# Side-chain substitutions in a minibinder against YbgC

The binder covers a surface of the acyl-CoA thioester hydrolase YbgC made up of an exposed β-strand edge, a neighboring helix and the loops around them. It is a 65-residue minibinder that lays its third strand along that edge and rests its first helix against the helix of the target.

The target sequence is: MVHTFPVRVYYEDTDMGGIVYHANYLRYIERARSDWVRNLGNDQNAMRDAGLIWVVQRVEADYLASAKYDDELLIETEVLKLSPARLTMGQLVKRGDTALFRAKVTAVCVQAETGRPTRLPAEIRALM

The starting binder sequence is: PERRIREIYDYVYERYGKLADNPMEVKVKVEQKGDILKITMDFSWIKNGIPRPLTIDLRLKVSMS

The predicted pose of the binder on its target:
Amino acid sequence: MVHTFPVRVYYEDTDMGGIVYHANYLRYIERARSDWVRNLGNDQNAMRDAGLIWVVQRVEADYLASAKYDDELLIETEVLKLSPARLTMGQLVKRGDTALFRAKVTAVCVQAETGRPTRLPAEIRALM
Amino acid sequence: PERRIREIYDYVYERYGKLADNPMEVKVKVEQKGDILKITMDFSWIKNGIPRPLTIDLRLKVSMS
């Protein structure tokens, strides 16, 4: 199952030439991941109250083509690998049929006070 | 590549590094093979006494001249 998240590019996302800053793709895919886990029932406030947080450990990113002011982008997120303790997501930023940016993101859940890894939330593990 | 590195560094700093117990550190490696530039950024910071590593690998196309 592929999650989708729409984003329109505004000038605040771009350099003076209207081209999206490279770091803003990371912000876009982070918003998409947050929306995705929320749709699965993951309440990050409840997690924080229980002393648990999501931690991104690795991002691998391919910058394929530029996005510019007023582009309408679609961010696709899918599970690439899932174990009881580790989630790897594939994310693709598209303009129409054109791929602009592709990433693999590896995330774990940790105890906030110790940094120790813990099992992923049950609603995520249920996707196994 | 300095501009892209700065952009990514600033993003990680704003999201994580400015909340850290100590100054965030980064190790950067840049490799170019043909028209592909590979940038590896290994970040680390301390939060609540615990090291927090993050690796960001970027691949982007550049002009050969």

All structures here are computed, and every outcome reflects a calculated assessment of the interface rather than a measurement. Each step makes one or more substitutions in the binder and is compared with the best design so far.

## The paired strands

The first step is Arg59Leu, in the third strand. The arginine forms backbone hydrogen bonds with the target's Ala61 and Tyr63, and a salt bridge with its Asp62. Predicted binding is weaker with leucine, so the starting design stays. The backbone pairing survives, but the salt bridge goes, as does a separate one between binder Arg3 and target Asp15. A hydrophobic side chain is probably a poor neighbor for Asp62, lying against the carboxylate without offering it a polar partner.

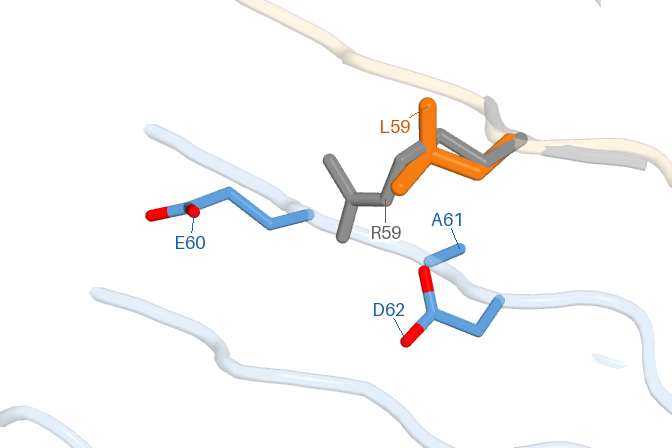
Arg59Leu is shown with the old side chain in gray, the new one in orange, and target residues Glu60, Ala61 and Asp62 in blue. Here and below, any dashes link polar atoms that lie close in one sampled model; the discussion ignores those that don't recur across predictions.

Asp57Ile replaces an aspartate that pairs through its backbone with target Val59 and Ala61, forms a salt bridge with target Arg58 and lies against target Glu60. The variant comes out ahead in the prediction and becomes the best design so far. Isoleucine gives up the salt bridge but keeps the other contacts. Elsewhere, binder Ile50 reaches target Glu113, and binder Thr55 leaves target Arg58. Removing an acid from beside Glu60 may be worth more than the bridge, and β-branched residues generally suit strands.

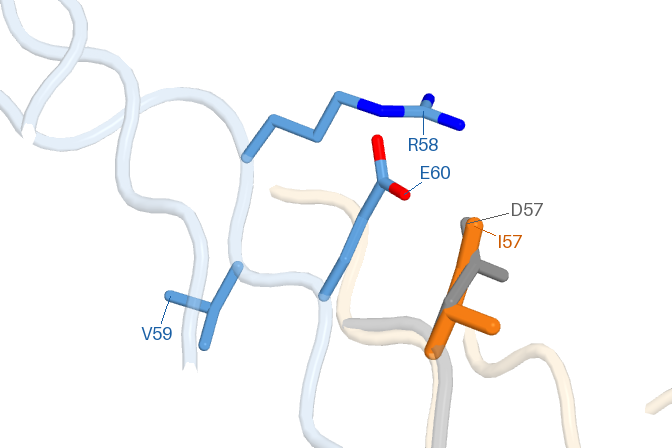
Asp57Ile is shown beside target Arg58, Val59 and Glu60.

With Ile57 carried forward, the next step combines Tyr16Gln and Arg59Val. Tyr16, in the first helix, has no stable contact with the target, while Arg59 now bridges to both Glu60 and Asp62 of the target. Predicted affinity falls, and the pair is dropped. Gln16 finds no lasting partner, Val59 keeps the backbone bonds without the salt bridges, and binder Ile50 loses target Glu113. A nonpolar group beside the acids may again be responsible, although the two substitutions cannot be separated.

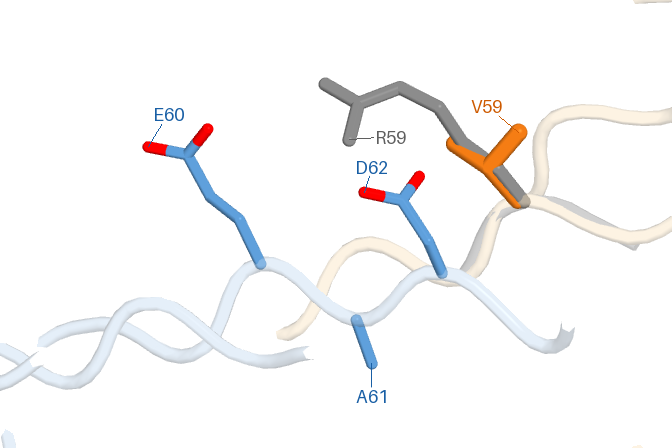
Arg59Val is shown with target Glu60, Ala61 and Asp62.

Leu54His alters a strand residue that nestles against target Val56 and Gln57. The calculation strongly disfavors it, and leucine stays. Histidine touches target Val55 and Gln57 and hydrogen-bonds to the backbone of Val56. The effects spread: several contacts appear elsewhere, but binder Tyr11 loses its hydrogen bond to target Glu30, and binder Ile50 leaves target Glu113 and Gly115. The likely reason is that a polar ring fits poorly where an aliphatic side chain sat, shifting the surrounding interface.

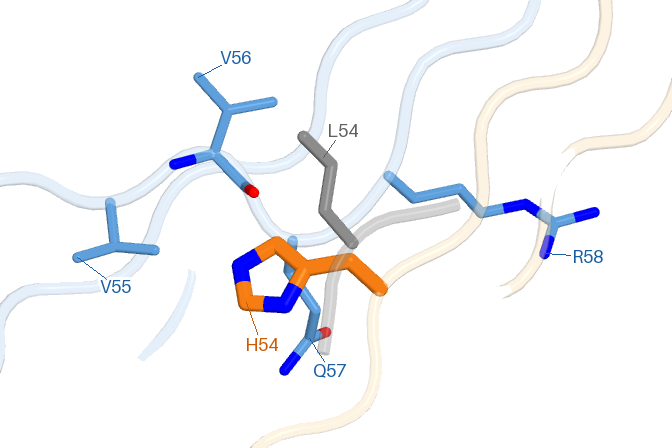
Leu54His is shown against target Val55, Val56, Gln57 and Arg58.

Ile57Glu exchanges the isoleucine resting on target Glu60 for an acid. This variant comes out behind in the prediction and is set aside. Glutamate restores the salt bridge to target Arg58, but brings its own negative charge close to Glu60. Both acids tried here trail isoleucine, which suggests that repulsion, a lower preference for strands, or both outweigh the attraction to the arginine.

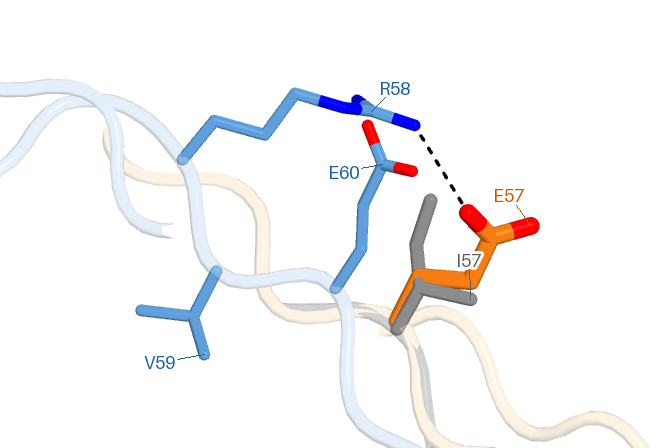
Ile57Glu is shown with target Arg58, Val59 and Glu60.

Glu7Ile and Arg59Asp change the helix and the strand together. Glu7 lies against target Tyr21 and accepts hydrogen bonds from the backbone of target His22 and Ala23, while Arg59 engages the target's Glu60 and Asp62. The combination is predicted to be severely damaging and is not kept. Ile7 touches only Ala23, and Asp59, though still paired through its backbone, puts a like charge beside Asp62. Lost hydrogen bonds at the start of the target helix and repulsion on the strand could both contribute, in unknown proportions.

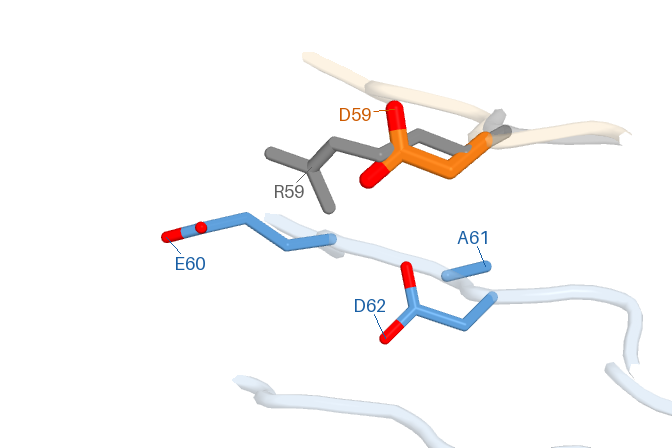
Arg59Asp is shown beside target Glu60, Ala61 and Asp62.

## The target's loop near Thr114 and its helix at His22

Ile50Leu is tried together with Arg59Val. Ile50 sits against Glu113, Thr114 and Gly115 in a target loop, and Arg59 holds its salt bridges on the edge strand. Predicted binding is much weaker, and neither substitution is retained. Leu50 only grazes target Thr114 and Arg116, and Val59 again lacks the bridges, although binder Asn48 gains a hydrogen bond to the backbone of target Glu113. The loss exceeds that of the earlier pair containing Val59, hinting that the shape of isoleucine matters at the loop.

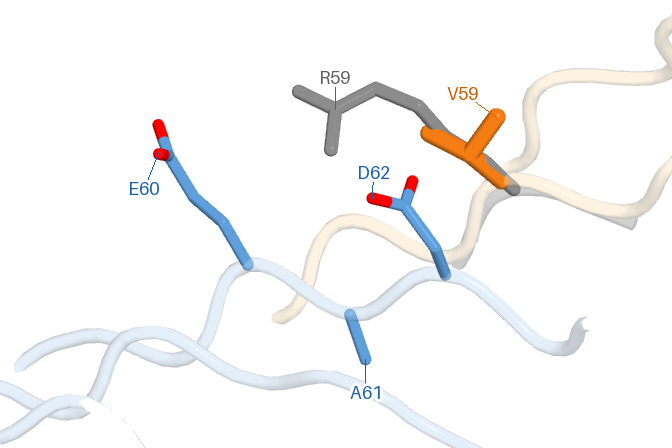
Arg59Val is shown next to target Glu60, Ala61 and Asp62.

Arg52Asn shortens a strand residue that only brushes target Ile53, Val55 and Ala112. The substitution is predicted to be tolerated, with no clear gain, so Arg52 remains. Asparagine makes glancing contact with target Val110 and Gly115. Binder Tyr16 and Trp45 settle against target Val55, and Tyr16 bonds to the backbone of target Val56, while binder Ile50 loses target Glu113 and Thr114. These gains and losses may roughly cancel.

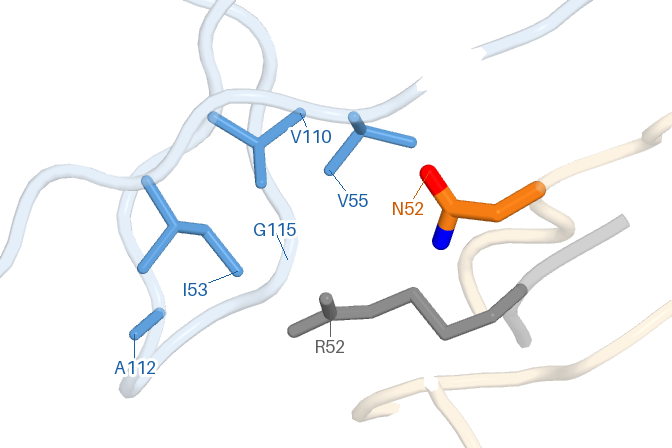
Arg52Asn is shown among target Ile53, Val55, Val110, Ala112 and Gly115.

Arg52Ile puts a branched hydrocarbon in place of the same lightly engaged arginine. Predicted affinity falls, leaving the best design so far unchanged. Ile52 rests on target Gly115, and binder Tyr16 again reaches the target strand, but binder Ile50 loses its hold on Glu113, Thr114 and Gly115 alike. The new isoleucine seems to displace Ile50 from the target loop more fully than asparagine does.

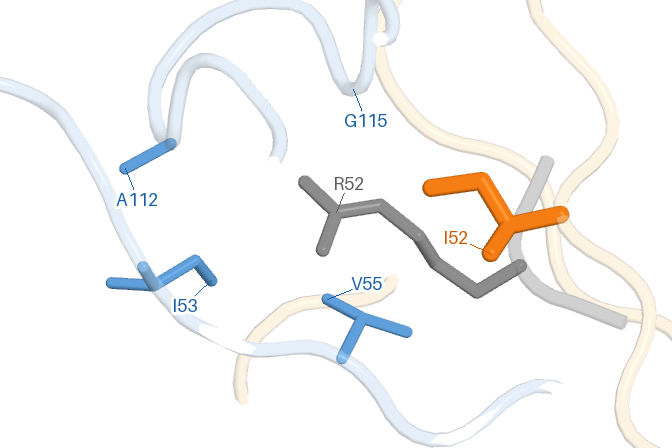
Arg52Ile is shown with target Ile53, Val55, Ala112 and Gly115.

The next step pairs Arg4Val with Leu37Ile. Arg4, in the first helix, lies against target His22 and hydrogen-bonds to it, whereas Leu37, in the second strand, has no persistent target contact. The prediction is essentially unchanged, and the pair is not adopted. Val4 still touches His22 without the hydrogen bond, and Ile37 remains unengaged. That hydrogen bond therefore appears to contribute little.

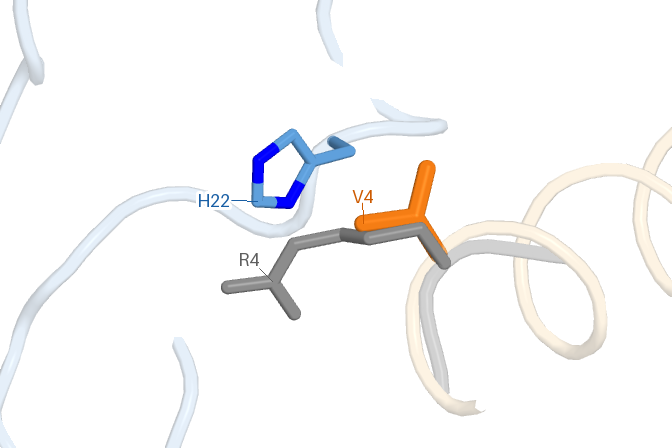
Arg4Val is shown beside target His22.

Ile50Ala and Arg52Lys alter both the isoleucine on the target loop and the arginine that skims target Ile53, Val55 and Ala112. The calculation disfavors this variant, and it is discarded. Ala50 scarcely reaches target Thr114, and Lys52 only just meets target Gly115. Reduced packing against the loop is a plausible cause, consistent with the Leu50 variant, though position 50 is not changed alone in either.

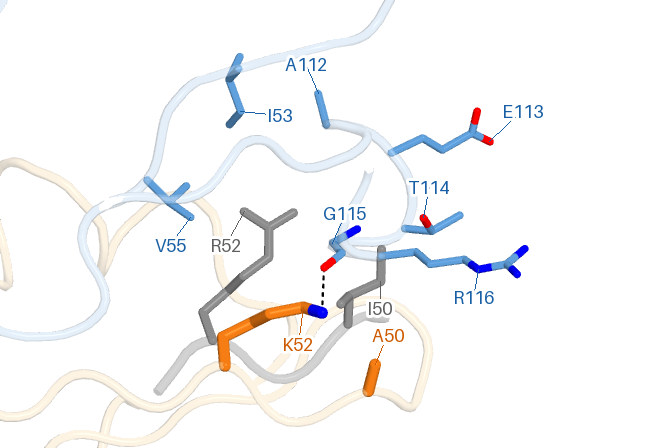
Ile50Ala and Arg52Lys are shown with target Ile53, Val55 and the stretch from Ala112 to Arg116.

Arg4Val is next combined with Lys61Pro. Arg4 contacts target His22 as before, and Lys61, late in the third strand, makes only marginal contact with target Tyr63. Predicted binding is stronger, and both substitutions join Ile57 in the best design so far. Val4 lies against His22, and Pro61 is as peripheral as the lysine. The new contacts arise elsewhere: binder Glu7 adds packing and a hydrogen bond to His22, and the backbone of binder Met64 also bonds to that histidine. Proline may restrict the binder's tail so that it turns toward the target. The earlier neutral result with Val4 points the same way, but proline is never tested alone, so the gain belongs to the pair.

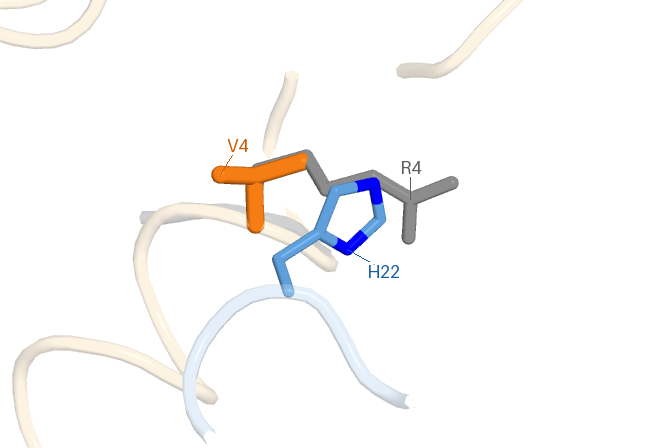
Arg4Val is shown with His22 of the target.

## The binder's first helix and the strand beside it

Arg15Lys and Arg59Ser change two salt-bridging residues, the first facing Glu30 on the target helix and the second facing target Glu60 and Asp62. The variant comes out about level in the prediction and is not carried forward. Lys15 keeps the bridge to Glu30, Ser59 retains only the backbone pairing, and binder Arg3 adds packing against target Asp15. The salt bridges at position 59 thus seem dispensable, at least in this background. A small polar residue may sit more comfortably by the target's acids than leucine, valine or aspartate.

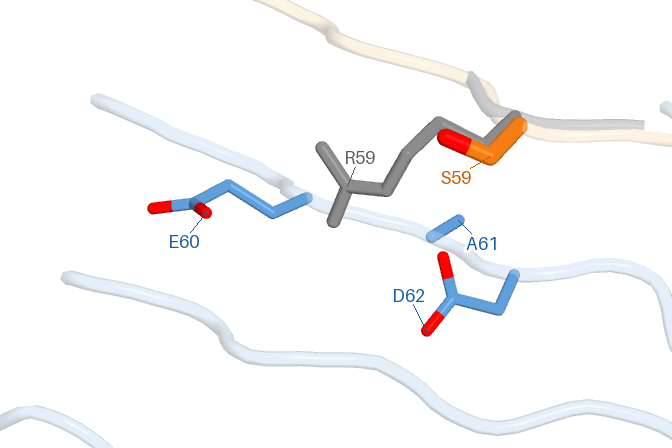
Arg59Ser is shown beside target Glu60, Ala61 and Asp62.

Pro1Ala changes the binder's first residue, which has no regular contact with the target. Predicted affinity holds steady, and proline is kept. Alanine is equally detached, which probably explains the lack of effect.

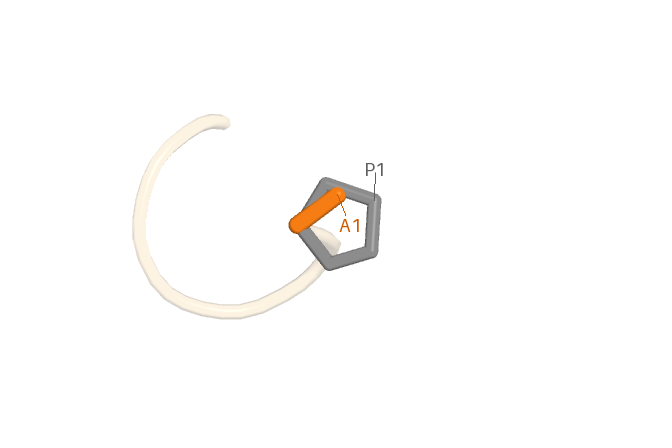
Pro1Ala is shown with no target residue near enough to be drawn.

Arg15Glu comes with Ile57Val. Arg15 lies against target Glu30 and pairs with its charge, while Ile57 rests on target Glu60. Together they are predicted to be tolerated, without displacing the best design so far. Glu15 sits near the like charge of Glu30 but finds a salt bridge with target Arg27, and Val57 preserves the contacts of isoleucine. The target helix offers both charges, which may let position 15 switch partners, and valine keeps the β-branched character at position 57.

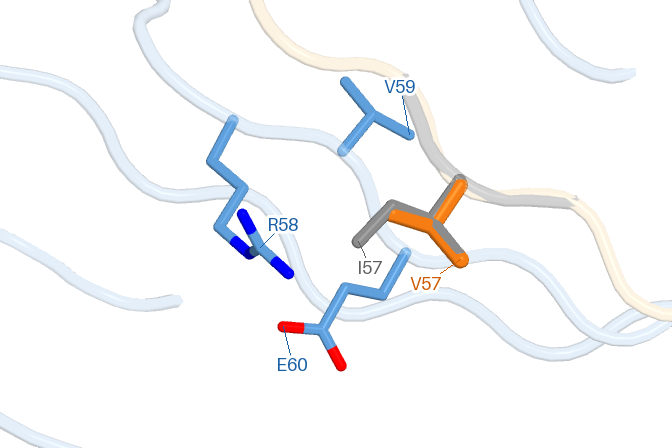
Ile57Val is shown with target Arg58, Val59 and Glu60.

Val4Glu and Tyr11Glu introduce two acids into the first helix. Val4 touches target His22, and Tyr11 lies across target Leu26 and Arg27 while hydrogen-bonding to Glu30. The variant comes out behind in the prediction and is not retained. Glu4 still touches His22, but binder Glu7 loses its added contacts with that residue. Glu11 forms a salt bridge with Arg27 yet gives up Leu26 and Glu30. An ion pair may be a poor exchange for the aromatic ring, although the disturbance at His22 could also matter.

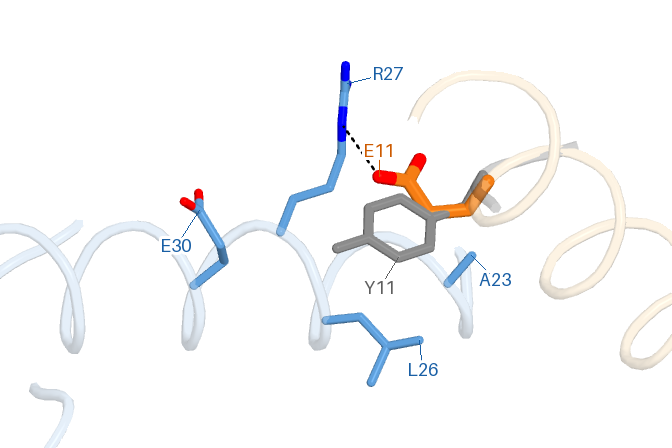
Tyr11Glu is shown against target Ala23, Leu26, Arg27 and Glu30.

## The interface as a whole

The best design overall carries Arg4Val, Asp57Ile and Lys61Pro. It comes out far ahead of the start in the prediction, and its interface is modelled with confidence.

Its sequence is: PERVIREIYDYVYERYGKLADNPMEVKVKVEQKGDILKITMDFSWIKNGIPRPLTIILRLPVSMS

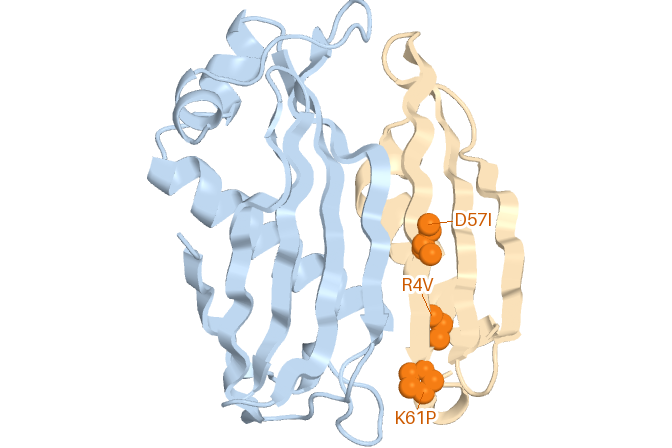
The whole final complex is shown with the target in pale blue, the binder in pale orange, and the side chains that differ from the start as orange spheres.

The predictions favor a binder that pairs its backbone, at positions 55, 57 and 59, with the target strand from Gln57 to Tyr63. Along the binder strand they prefer leucine to histidine at 54, and an uncharged β-branched residue to an acid at 57. Arginine suits position 59, with serine tolerated in one combination. Binder Leu58 and Leu60 lie against target Tyr63, though neither is varied, and isoleucine at 50 appears to fit the target loop better than leucine or alanine.

In the binder helix, the favored designs keep Glu7 at the backbone of target His22 and Ala23, and Tyr11 across target Leu26 and Arg27, with the evidence for both coming from paired substitutions. Position 15 appears to accept either charge, and Val4 together with Pro61 is predicted to be advantageous. The calculations argue against acids facing the target's Glu60 and Asp62, aliphatic residues at binder position 59, and substitutions that pull binder Ile50 fully away from the target loop.